An exposed tyrosine near the start of the target chain is the landmark of this site: a flat aromatic ring with a polar tip, on a strand beside the N-terminus. The target is a DUF2170 family protein from Pseudomonadota, and the binder is an 81-residue helical miniprotein.

Target sequence: MADYYSQCVVSPMLPLGDLTAAERLILCNVFESETENDELYLFAEIGRNSMIDLELPDIVAALPTSTERSVAADLLLGAIARLPDDQTVAGIDLDDRWIDILQEIVRRSPTLTFIAIETGFNCSKMRPDGFGGSALVITADSIDAMSTSQFIDEALALRLGTATKLSSKAGGTDA

Starting binder sequence: SDELDEKIDYVNYFFWKYDHKLFDLKFRPLSPEAREMFEELRAMYRKLMREYRNIKEDELDELIEKIEEFLEKFKDLEKLI

Folding the sequences together gives this model.
């Protein structure tokens, strides 16, 4: 049985004043985190969590006192709404919504113009698709991603032709 | 058993591959139907892995069947990868 890794780092460190309590609660459960000099470093040694468990007291403490909407606040409110009365741990399936949370932080921040995430993919067995990487760049008005696989595919298409039948990858690996 | 380990490896590989492949292709190519079905798969996976020391093979087989159903129903997703 192989081990599968999706290690990542988030850059730059985020000024704590740029995050709401809801955003900090969610992001610190999606990622591992360290706080230094009023900044938050987000990373993952094995992989980020697309699904998180939150304690109800922590959710209540992190909810905004205003009616303003955010992706993070909406996720917490939805989690409470779905939580049965006899349970105190709410599960949230974020999927990729942590990206939208980071973009809202960029939009509000007086100093951040972007957030970037670099991810390394590897597998403990030497599979043909067992390595790779990606970069994700978030600005106030854009979200751009590129992987090592996508870069290779695009470079081959550019250099070897654009015909759909000729775009087939040599030696592709089935899953 | 070796067969149980291979099934666990298949499931782990699926979630690892599709997590990073979705990000590679503008990370949100899924229709609402596909997103809902994939969310069900993640919920089943999370439940199974909470008890990783005592994984029940019938629950693992159910997840694998659902993964295969997803892949067959949304086979065009692999063209984007």
């Amino acid at each position: 049985m192989a081990d599968y890794y999706s290690q990542c780092v988030v850059s730059p460190m985020l000024p704590l004043g740029d995050l709401t309590a809801a955003e900090r609660l969610i992001l610190c459960n999606v990622f591992e985190s360290e706080t230094e000099n009023d900044e938050l470093y987000l990373f993952a040694e094995i992989g980020r969590n697309s699904m998180i468990d939150l304690e109800l007291p922590d959710i209540v403490a992190a909810l905004p006192t205003s009616t303003e909407r955010s992706v993070a606040a909406d996720l917490l409110l939805g989690a409470i709404a779905r939580l049965p009365d006899d349970q105190t741990v709410a599960g949230i399936d974020l999927d990729d919504r942590w990206i939208d949370i980071l973009q809202e932080i960029v939009r509000r921040s007086p100093t951040l113009t972007f957030i970037a995430i670099e991810t390394g993919f590897n597998c403990s067995k030497m599979r043909p698709d067992g390595f790779g990487g990606s970069a994700l760049v978030i600005t106030a008005d854009s979200i751009d991603a590129m992987s090592t696989s996508q870069f290779i595919d695009e470079a081959l298409a550019l250099r070897l032709g654009t015909a759909t039948k000729l775009s087939s990858k040599a030696g592709g690996t089935d899953a | 058993s070796d067969e149980l380990d291979e099934k666990i490896d298949y499931v782990n590989y699926f979630f690892w591959k599709y997590d990073h492949k979705l990000f590679d292709l503008k990370f949100r190519p899924l229709s609402p139907e596909a997103r809902e079905m994939f969310e069900e798969l993640r919920a089943m996976y999370r439940k199974l892995m909470r008890e990783y020391r005592n994984i029940k093979e019938d629950e693992l087989d159910e997840l694998i069947e659902k993964i295969e159903e997803f892949l067959e129903k949304f086979k065009d997703l692999e063209k984007l990868i």

That tyrosine is the target's Tyr4. In the starting design, the binder's first helix lies across it, with Asp9, Asn12, Tyr13 and Trp16 all in contact. Further along the same helix, Phe23 and Phe27 meet the target's nonpolar Ile99 and Ile143. The binder's second helix faces a different surface, the acidic residues Asp53, Asp93 and Asp95, and carries several arginines. Structures and outcomes alike come from a prediction model, not from measurement, and real binding may differ.

### Phe23→His, Arg28→Gly

The first variant changes two binder residues. Phe23, on helix one, packs against the target's Arg48, Trp98 and Ile99. Arg28, in the loop after that helix, has no steady contact with the target.

It is through these two substitutions that the binder is modified, and its predicted affinity for the target falls. The starting design remains the running best. His23 now packs on Asp96 instead of its former partners, Gly28 still touches nothing, and the binder shifts in its pose. A likely reason is that histidine, smaller and more polar than phenylalanine, suits the nonpolar surface around Ile99 less well.

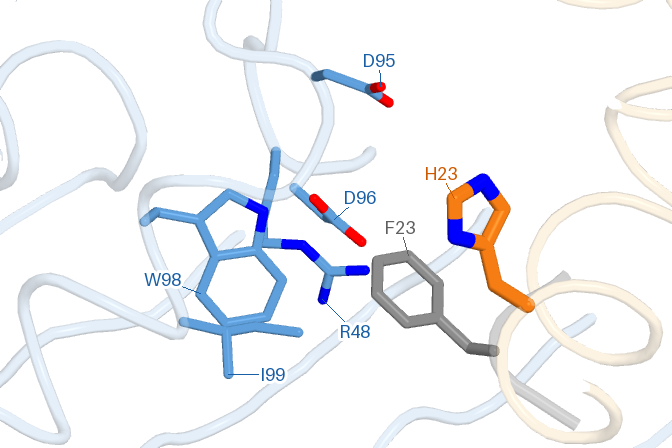
Phe23→His near the target's Arg48, Asp95, Asp96, Trp98 and Ile99, with the old side chain in gray, the new one in orange and the target's residues in blue. Only one of the repeated predictions is pictured each time, with dashes for its possible hydrogen bonds; the text follows the consensus of the predictions, so the two can differ.

### Asp9→Glu, Lys21→Tyr, Arg28→Val

Asp9 is a busy residue on helix one: it packs on the target's Met1 and Tyr4, hydrogen-bonds to Tyr4 and to the backbone of Ala2, and pairs its charge with Arg127. Lys21 and Arg28 have no steady target contacts.

If the running best is edited by these three substitutions, it is predicted to bind the target less strongly, so it stays in place unchanged. Glu9 keeps the hydrogen bonds, the salt bridge and the packing on Tyr4, but loses Met1. Tyr21 only grazes Ser149, and Val28 makes no steady contact. The pose shifts, and the binder's Arg42 gains a hydrogen bond to Ser50. Glutamate has the same charge as aspartate but is longer, which may fit this spot less well; the contacts alone do not settle it.

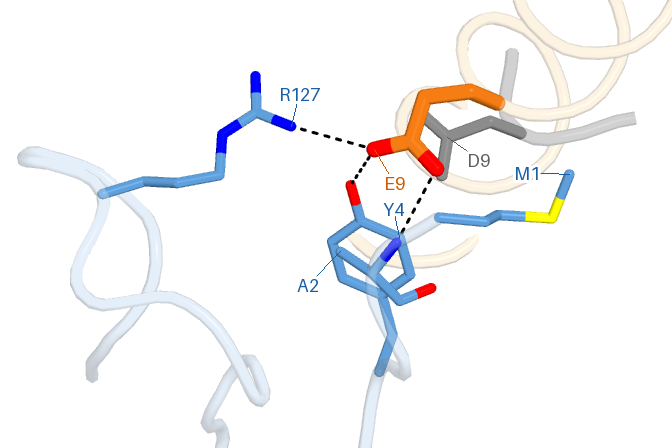
Asp9→Glu beside the target's Met1, Ala2, Tyr4 and Arg127.

### Asp9→Tyr, Arg35→Tyr, Arg46→Glu

This variant returns to Asp9 and adds two positions on helix two. Arg35 forms a salt bridge with the target's Asp95, while Arg46 packs on Met51 and pairs with Asp53.

Against the running best, the triple substitution likely loses on binding, and by a wide margin. The starting design is kept. The model does not settle on a reliable placement for this variant, so no new contacts can be read. Charge offers a plausible reason: the three changes together remove a negative charge near Arg127 and a positive one near Asp95, and place a negative one near Asp53. Their separate shares are unknown.

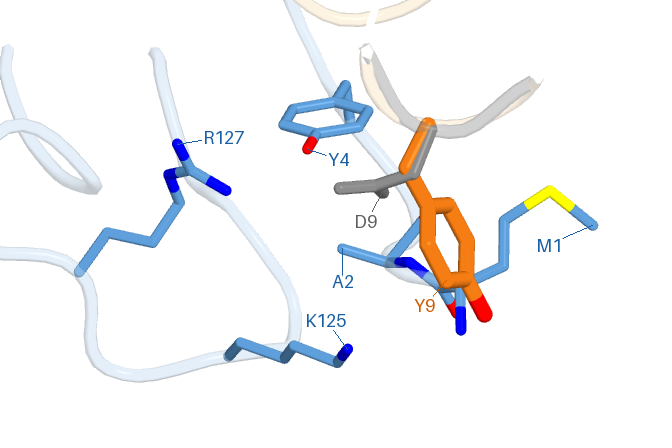
Asp9→Tyr, with the variant laid onto the earlier design's pose, near the target's Met1, Ala2, Tyr4, Lys125 and Arg127.

### Asp24→Arg, Arg46→Tyr

Asp24, on helix one, hydrogen-bonds to the target's Ser147. Arg46 still has its packing on Met51 and its salt bridge with Asp53.

Following these two substitutions, the binder is expected to bind the target more tightly, and the variant becomes the running best. Arg24 forms a salt bridge with Asp153, and Tyr46 packs on Ser50 and Asp95. The pose shifts, bringing other gains: the binder's His20 hydrogen-bonds to Ser6, Arg42 pairs with Asp96, and Met49 packs on Met51. The new charge pairing at position 24 is a likely contributor, but this pair of edits cannot show which one matters.

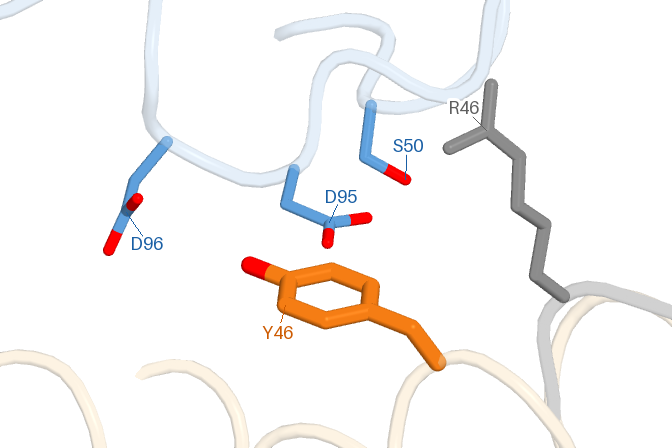
Arg46→Tyr near the target's Ser50, Asp95 and Asp96, with the old binder laid onto the new pose.

### Arg42→Lys

A single substitution on helix two follows. In the running best, Arg42 forms salt bridges with the target's Asp95 and Asp96.

The predicted effect of Arg42→Lys on binding is favorable, and the variant is carried forward. Lys42 packs on Asp96 and keeps that salt bridge, while its pairing with Asp95 is lost. Elsewhere, the binder's Arg50 picks up a salt bridge with Asp95, and Lys26 packs on Ile99. The positive charge is retained, which suits the acidic surroundings; why lysine should do better than arginine is less clear, though the gains at neighboring residues may help.

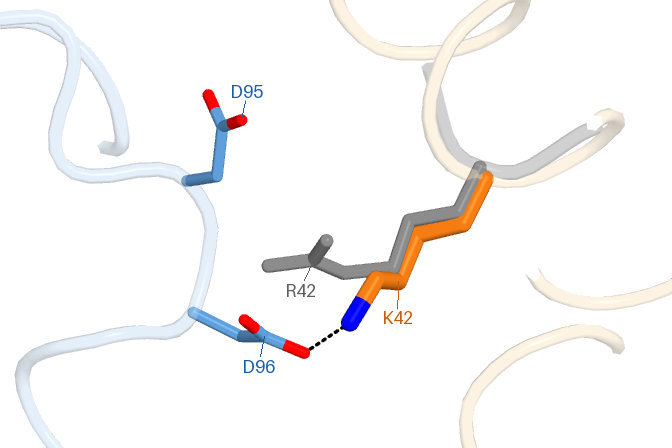
Arg42→Lys facing the target's Asp95 and Asp96.

### Trp16→Leu, Lys17→Asn, Lys42→Asn

Trp16 sits at the heart of helix one's contact surface, packing on the target's Tyr4, Tyr5, Phe121, Asn122 and Gly130 and hydrogen-bonding to the backbone of Tyr5. Lys17 pairs with Asp129, and Lys42 with Asp96.

This variant vs. the running best, in predicted binding: a large advantage to the running best, which is retained. No reliable placement emerges, so there are no new contacts to compare. Leucine lacks tryptophan's broad aromatic surface, and both asparagines lack lysine's positive charge. Any of these losses could contribute, and the variant does not separate them.

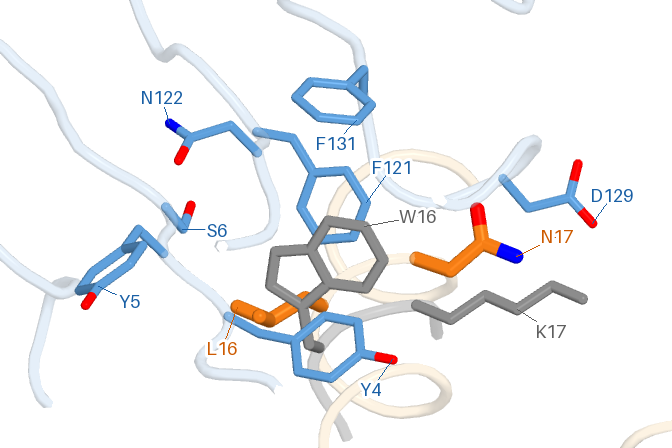
Trp16→Leu and Lys17→Asn near the target's Tyr4, Tyr5, Ser6, Phe121, Asn122, Asp129 and Phe131.

### Tyr46→Arg

This substitution restores the starting residue at position 46, now in a binder that also carries Arg24 and Lys42. Tyr46 packs on the target's Ser50 and Asp95.

It is through Tyr46→Arg alone that the binder is modified, and its predicted affinity for the target rises. The variant is the new running best. Arg46 hydrogen-bonds to Ser50, forms salt bridges with Asp93 and Asp95, and packs on Asp95. The binder's Lys42 also pairs with Asp95, and Arg53 hydrogen-bonds to the backbone of Met51. Some packing by Phe23 and Lys26 is lost. Here a single edit isolates the position, and positive charge among aspartates is the likely reason.

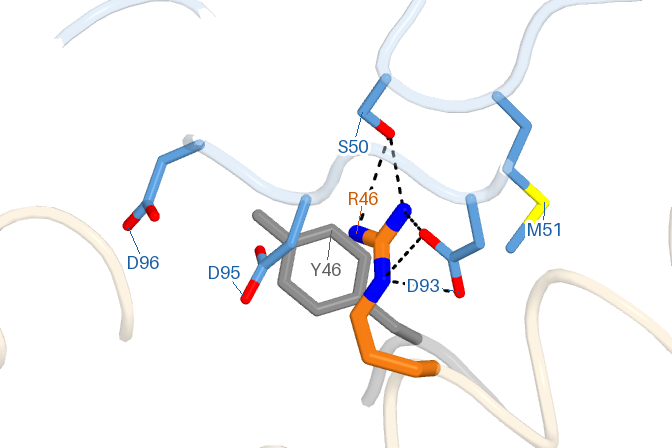
Tyr46→Arg among the target's Ser50, Met51, Asp93, Asp95 and Asp96.

### Met49→Lys

Met49, on helix two, packs on the target's Met51, one nonpolar side chain against another.

If the running best is edited by Met49→Lys, it is predicted to bind the target about as strongly. The variant is not carried forward. Lys49 hydrogen-bonds to Ser50 in place of the methionine packing, while the binder's Arg46 loses its own hydrogen bond to Ser50 and its salt bridge with Asp95. The gain and the losses may roughly cancel.

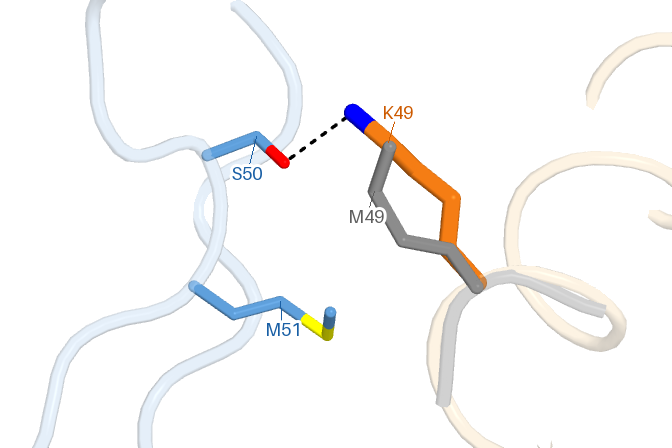
Met49→Lys near the target's Ser50 and Met51.

### Asn12→Glu, His20→Gln, Lys79→Asp

Two of these residues lie on helix one: Asn12 packs on the target's Tyr4, and His20 packs on Phe121 and hydrogen-bonds to Ser6. Lys79, on helix three, has no steady target contact.

Against the running best, the three substitutions together likely win on binding, and they are carried forward. Glu12 still packs on Tyr4, Gln20 keeps Phe121 but loses Ser6, and Asp79 touches nothing. Nearby, the binder's Trp16 gains a hydrogen bond to Ser6, and Lys17 packs on Asp129 and hydrogen-bonds to its backbone. Asp9, however, loses its salt bridge with Arg127, and Asp5 and Phe27 each lose some packing. These mixed changes do not clearly explain the result, and no single edit can be credited.

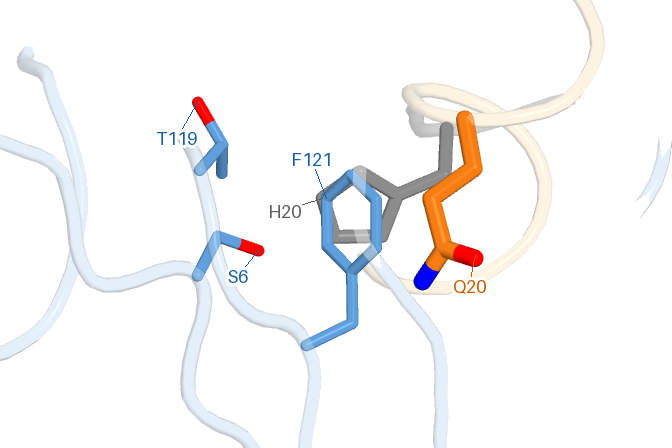
His20→Gln near the target's Ser6, Thr119 and Phe121.

### Gln20→Glu, Phe27→Met, Arg46→Gln

Gln20 packs on the target's Phe121. Phe27 packs on Leu136, Ile143 and Ala145. Arg46 has its salt bridges with Asp93 and Asp95 and its hydrogen bond to Ser50.

Following these three substitutions, the binder is expected to bind the target less tightly, and the running best stands. Glu20 keeps Phe121 and adds a hydrogen bond to Ser147. Met27 retains only Ile143, and Gln46 has just slight contact with Met51, Asp93 and Asp95. Lys42 also loses its salt bridge with Asp96. Losing the charge at position 46 is a reasonable suspect, but the reduced packing at position 27 may matter too.

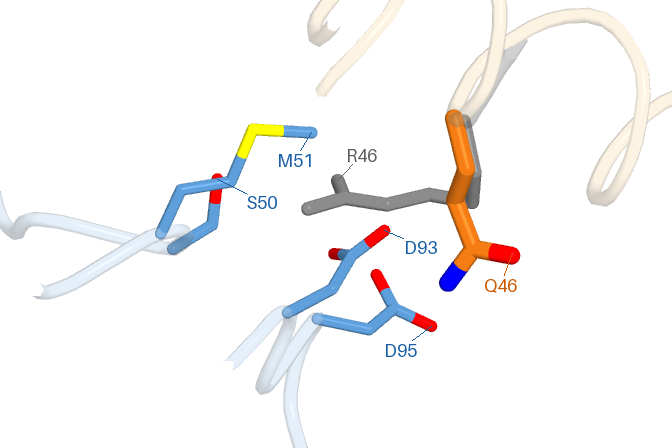
Arg46→Gln near the target's Ser50, Met51, Asp93 and Asp95.

### Ile81→Leu

Ile81 is the binder's last residue, and it has no steady contact with the target.

The predicted effect of Ile81→Leu on binding is null, and the running best is unchanged. Leu81 makes no steady contact either. Swapping one nonpolar residue for another of the same size, away from the interface, gives little reason to expect a difference.

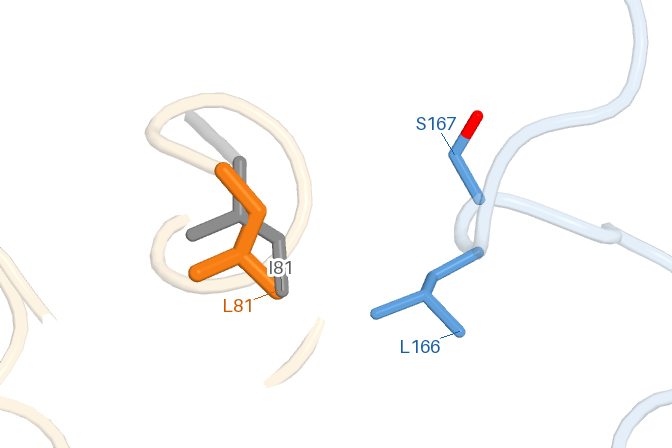
Ile81→Leu near the target's Leu166 and Ser167.

### Asp9→Tyr, Arg50→Thr

In the running best, Asp9 packs on the target's Met1 and Tyr4 and hydrogen-bonds to Tyr4 and to the backbone of Ala2. Arg50, on helix two, packs on Met51 and pairs with Asp93.

This variant vs. the running best, in predicted binding: advantage to the running best, which is kept. Tyr9 packs on Ala2 and Tyr4 and still hydrogen-bonds to Tyr4, but loses the bond to the Ala2 backbone. Thr50 barely reaches Met51. The binder's Ile8 and Tyr13 each lose a packing contact, while Asp5 gains one with Met1. Threonine is short and uncharged, so losing the pairing with Asp93 may contribute, alongside the change at position 9.

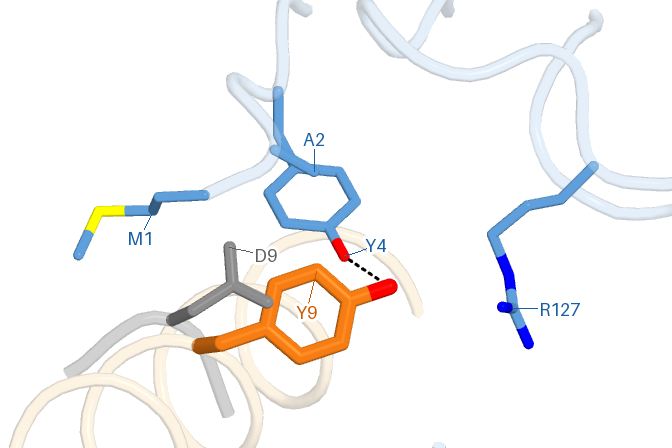
Asp9→Tyr beside the target's Met1, Ala2, Tyr4 and Arg127.

### Arg53→Gln

Arg53, on helix two, packs on the target's Met51, hydrogen-bonds to its backbone and forms a salt bridge with Asp53.

It is through this one substitution that the binder is modified, and its predicted affinity for the target holds steady. The running best is not replaced. Gln53 keeps the packing on Met51 but loses the hydrogen bond and the salt bridge. The retained packing may be the part that counts here, with the charge pairing adding little.

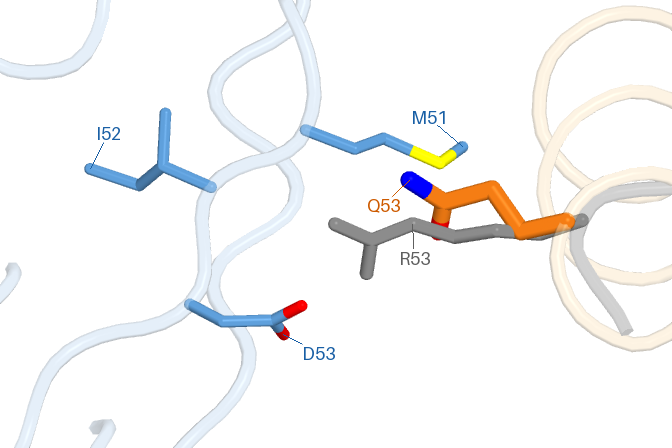
Arg53→Gln near the target's Met51, Ile52 and Asp53.

### Asp5→Gln, Phe23→Leu

Asp5, near the start of helix one, has only marginal contact with the target's Met1. Phe23 packs on Ile99 and Leu136.

If the running best is edited by these two substitutions, it is predicted to bind the target about as strongly, and it stays as it is. Gln5 is as marginal as Asp5, and Leu23 touches Arg48 and Ile99 only lightly. The binder's Phe27 gains packing on Ile99, while Arg53 loses its hydrogen bond to the Met51 backbone. Leucine is smaller than phenylalanine but still nonpolar, which may be why the change is tolerated.

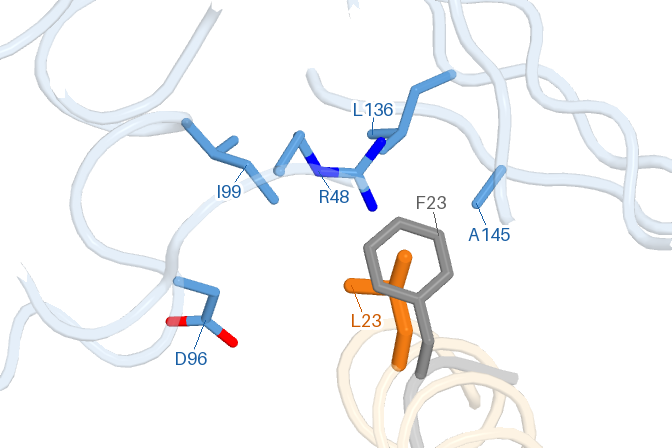
Phe23→Leu near the target's Arg48, Asp96, Ile99, Leu136 and Ala145.

### Arg24→Tyr, Ile81→Tyr

Arg24 pairs with the target's Asp153, hydrogen-bonds to Ser149 and packs on Gln150. Ile81 has no steady target contact.

Against the running best, this double substitution likely loses on binding, by a large margin, and it is not carried forward. Tyr24 makes no steady contact, Tyr81 packs on Ile152, and the pose shifts. The binder's Gln20 and Lys21 gain contacts, while Lys17, Phe23 and Phe27 lose some. Tyrosine cannot supply the charge that pairs with Asp153, a likely part of the loss, though the new tyrosine at position 81 may also play a role.

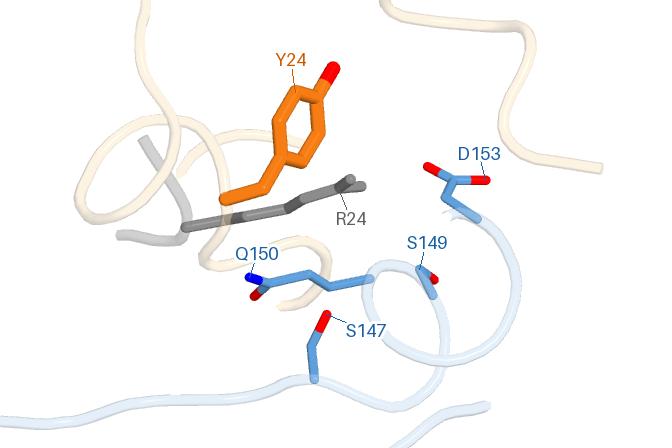
Arg24→Tyr near the target's Ser147, Ser149, Gln150 and Asp153.

### The best design and what the target wants

The overall best is the variant that introduces Glu12, Gln20 and Asp79, on top of the earlier Arg24 and Lys42, with arginine back at position 46. It is predicted to bind far better than the starting design.

Final binder sequence: SDELDEKIDYVEYFFWKYDQKLFRLKFRPLSPEAREMFEELKAMYRKLMREYRNIKEDELDELIEKIEEFLEKFKDLEDLI

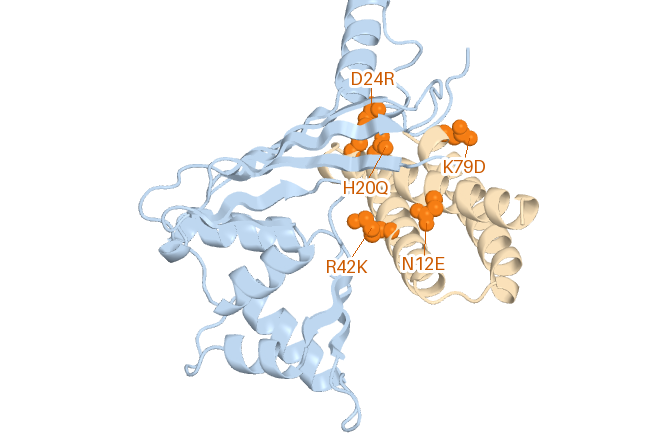
The whole final complex, with the target in pale blue, the binder in pale orange and the side chains that differ from the start shown as orange spheres.

The predictions favor a binder with two distinct faces. On helix two, the target's Asp93, Asp95 and Asp96 call for positive charge. Position 46 gives the clearest evidence, since arginine alone improves on tyrosine there; glutamine and glutamate appear only in weaker variants with other changes. Lysine is favored over arginine at position 42, and arginine at position 50 is worth keeping, though its replacement was tested only alongside another edit. Position 53 is more forgiving: glutamine does as well as arginine. So is position 49, where methionine and lysine tie.

On helix one, Trp16 offers a broad aromatic surface to Tyr4 and Phe121, and Asp9 makes polar contacts around Tyr4 and Ala2. Both are best kept, although each was replaced only in combination. Positions 23 and 27 face nonpolar residues: leucine seems acceptable at 23, histidine looks poor, and phenylalanine is the safer choice at 27. At position 24, arginine reaches Asp153; it arrives in a better variant and leaves in a much worse one, each time with a second change.

The main things to avoid are acidic or uncharged side chains facing the aspartates at positions 42 and 46, and small or polar replacements where helix one needs nonpolar or aromatic surface. The gain from Glu12, Gln20 and Asp79 belongs to the three together, and the contacts leave its cause open.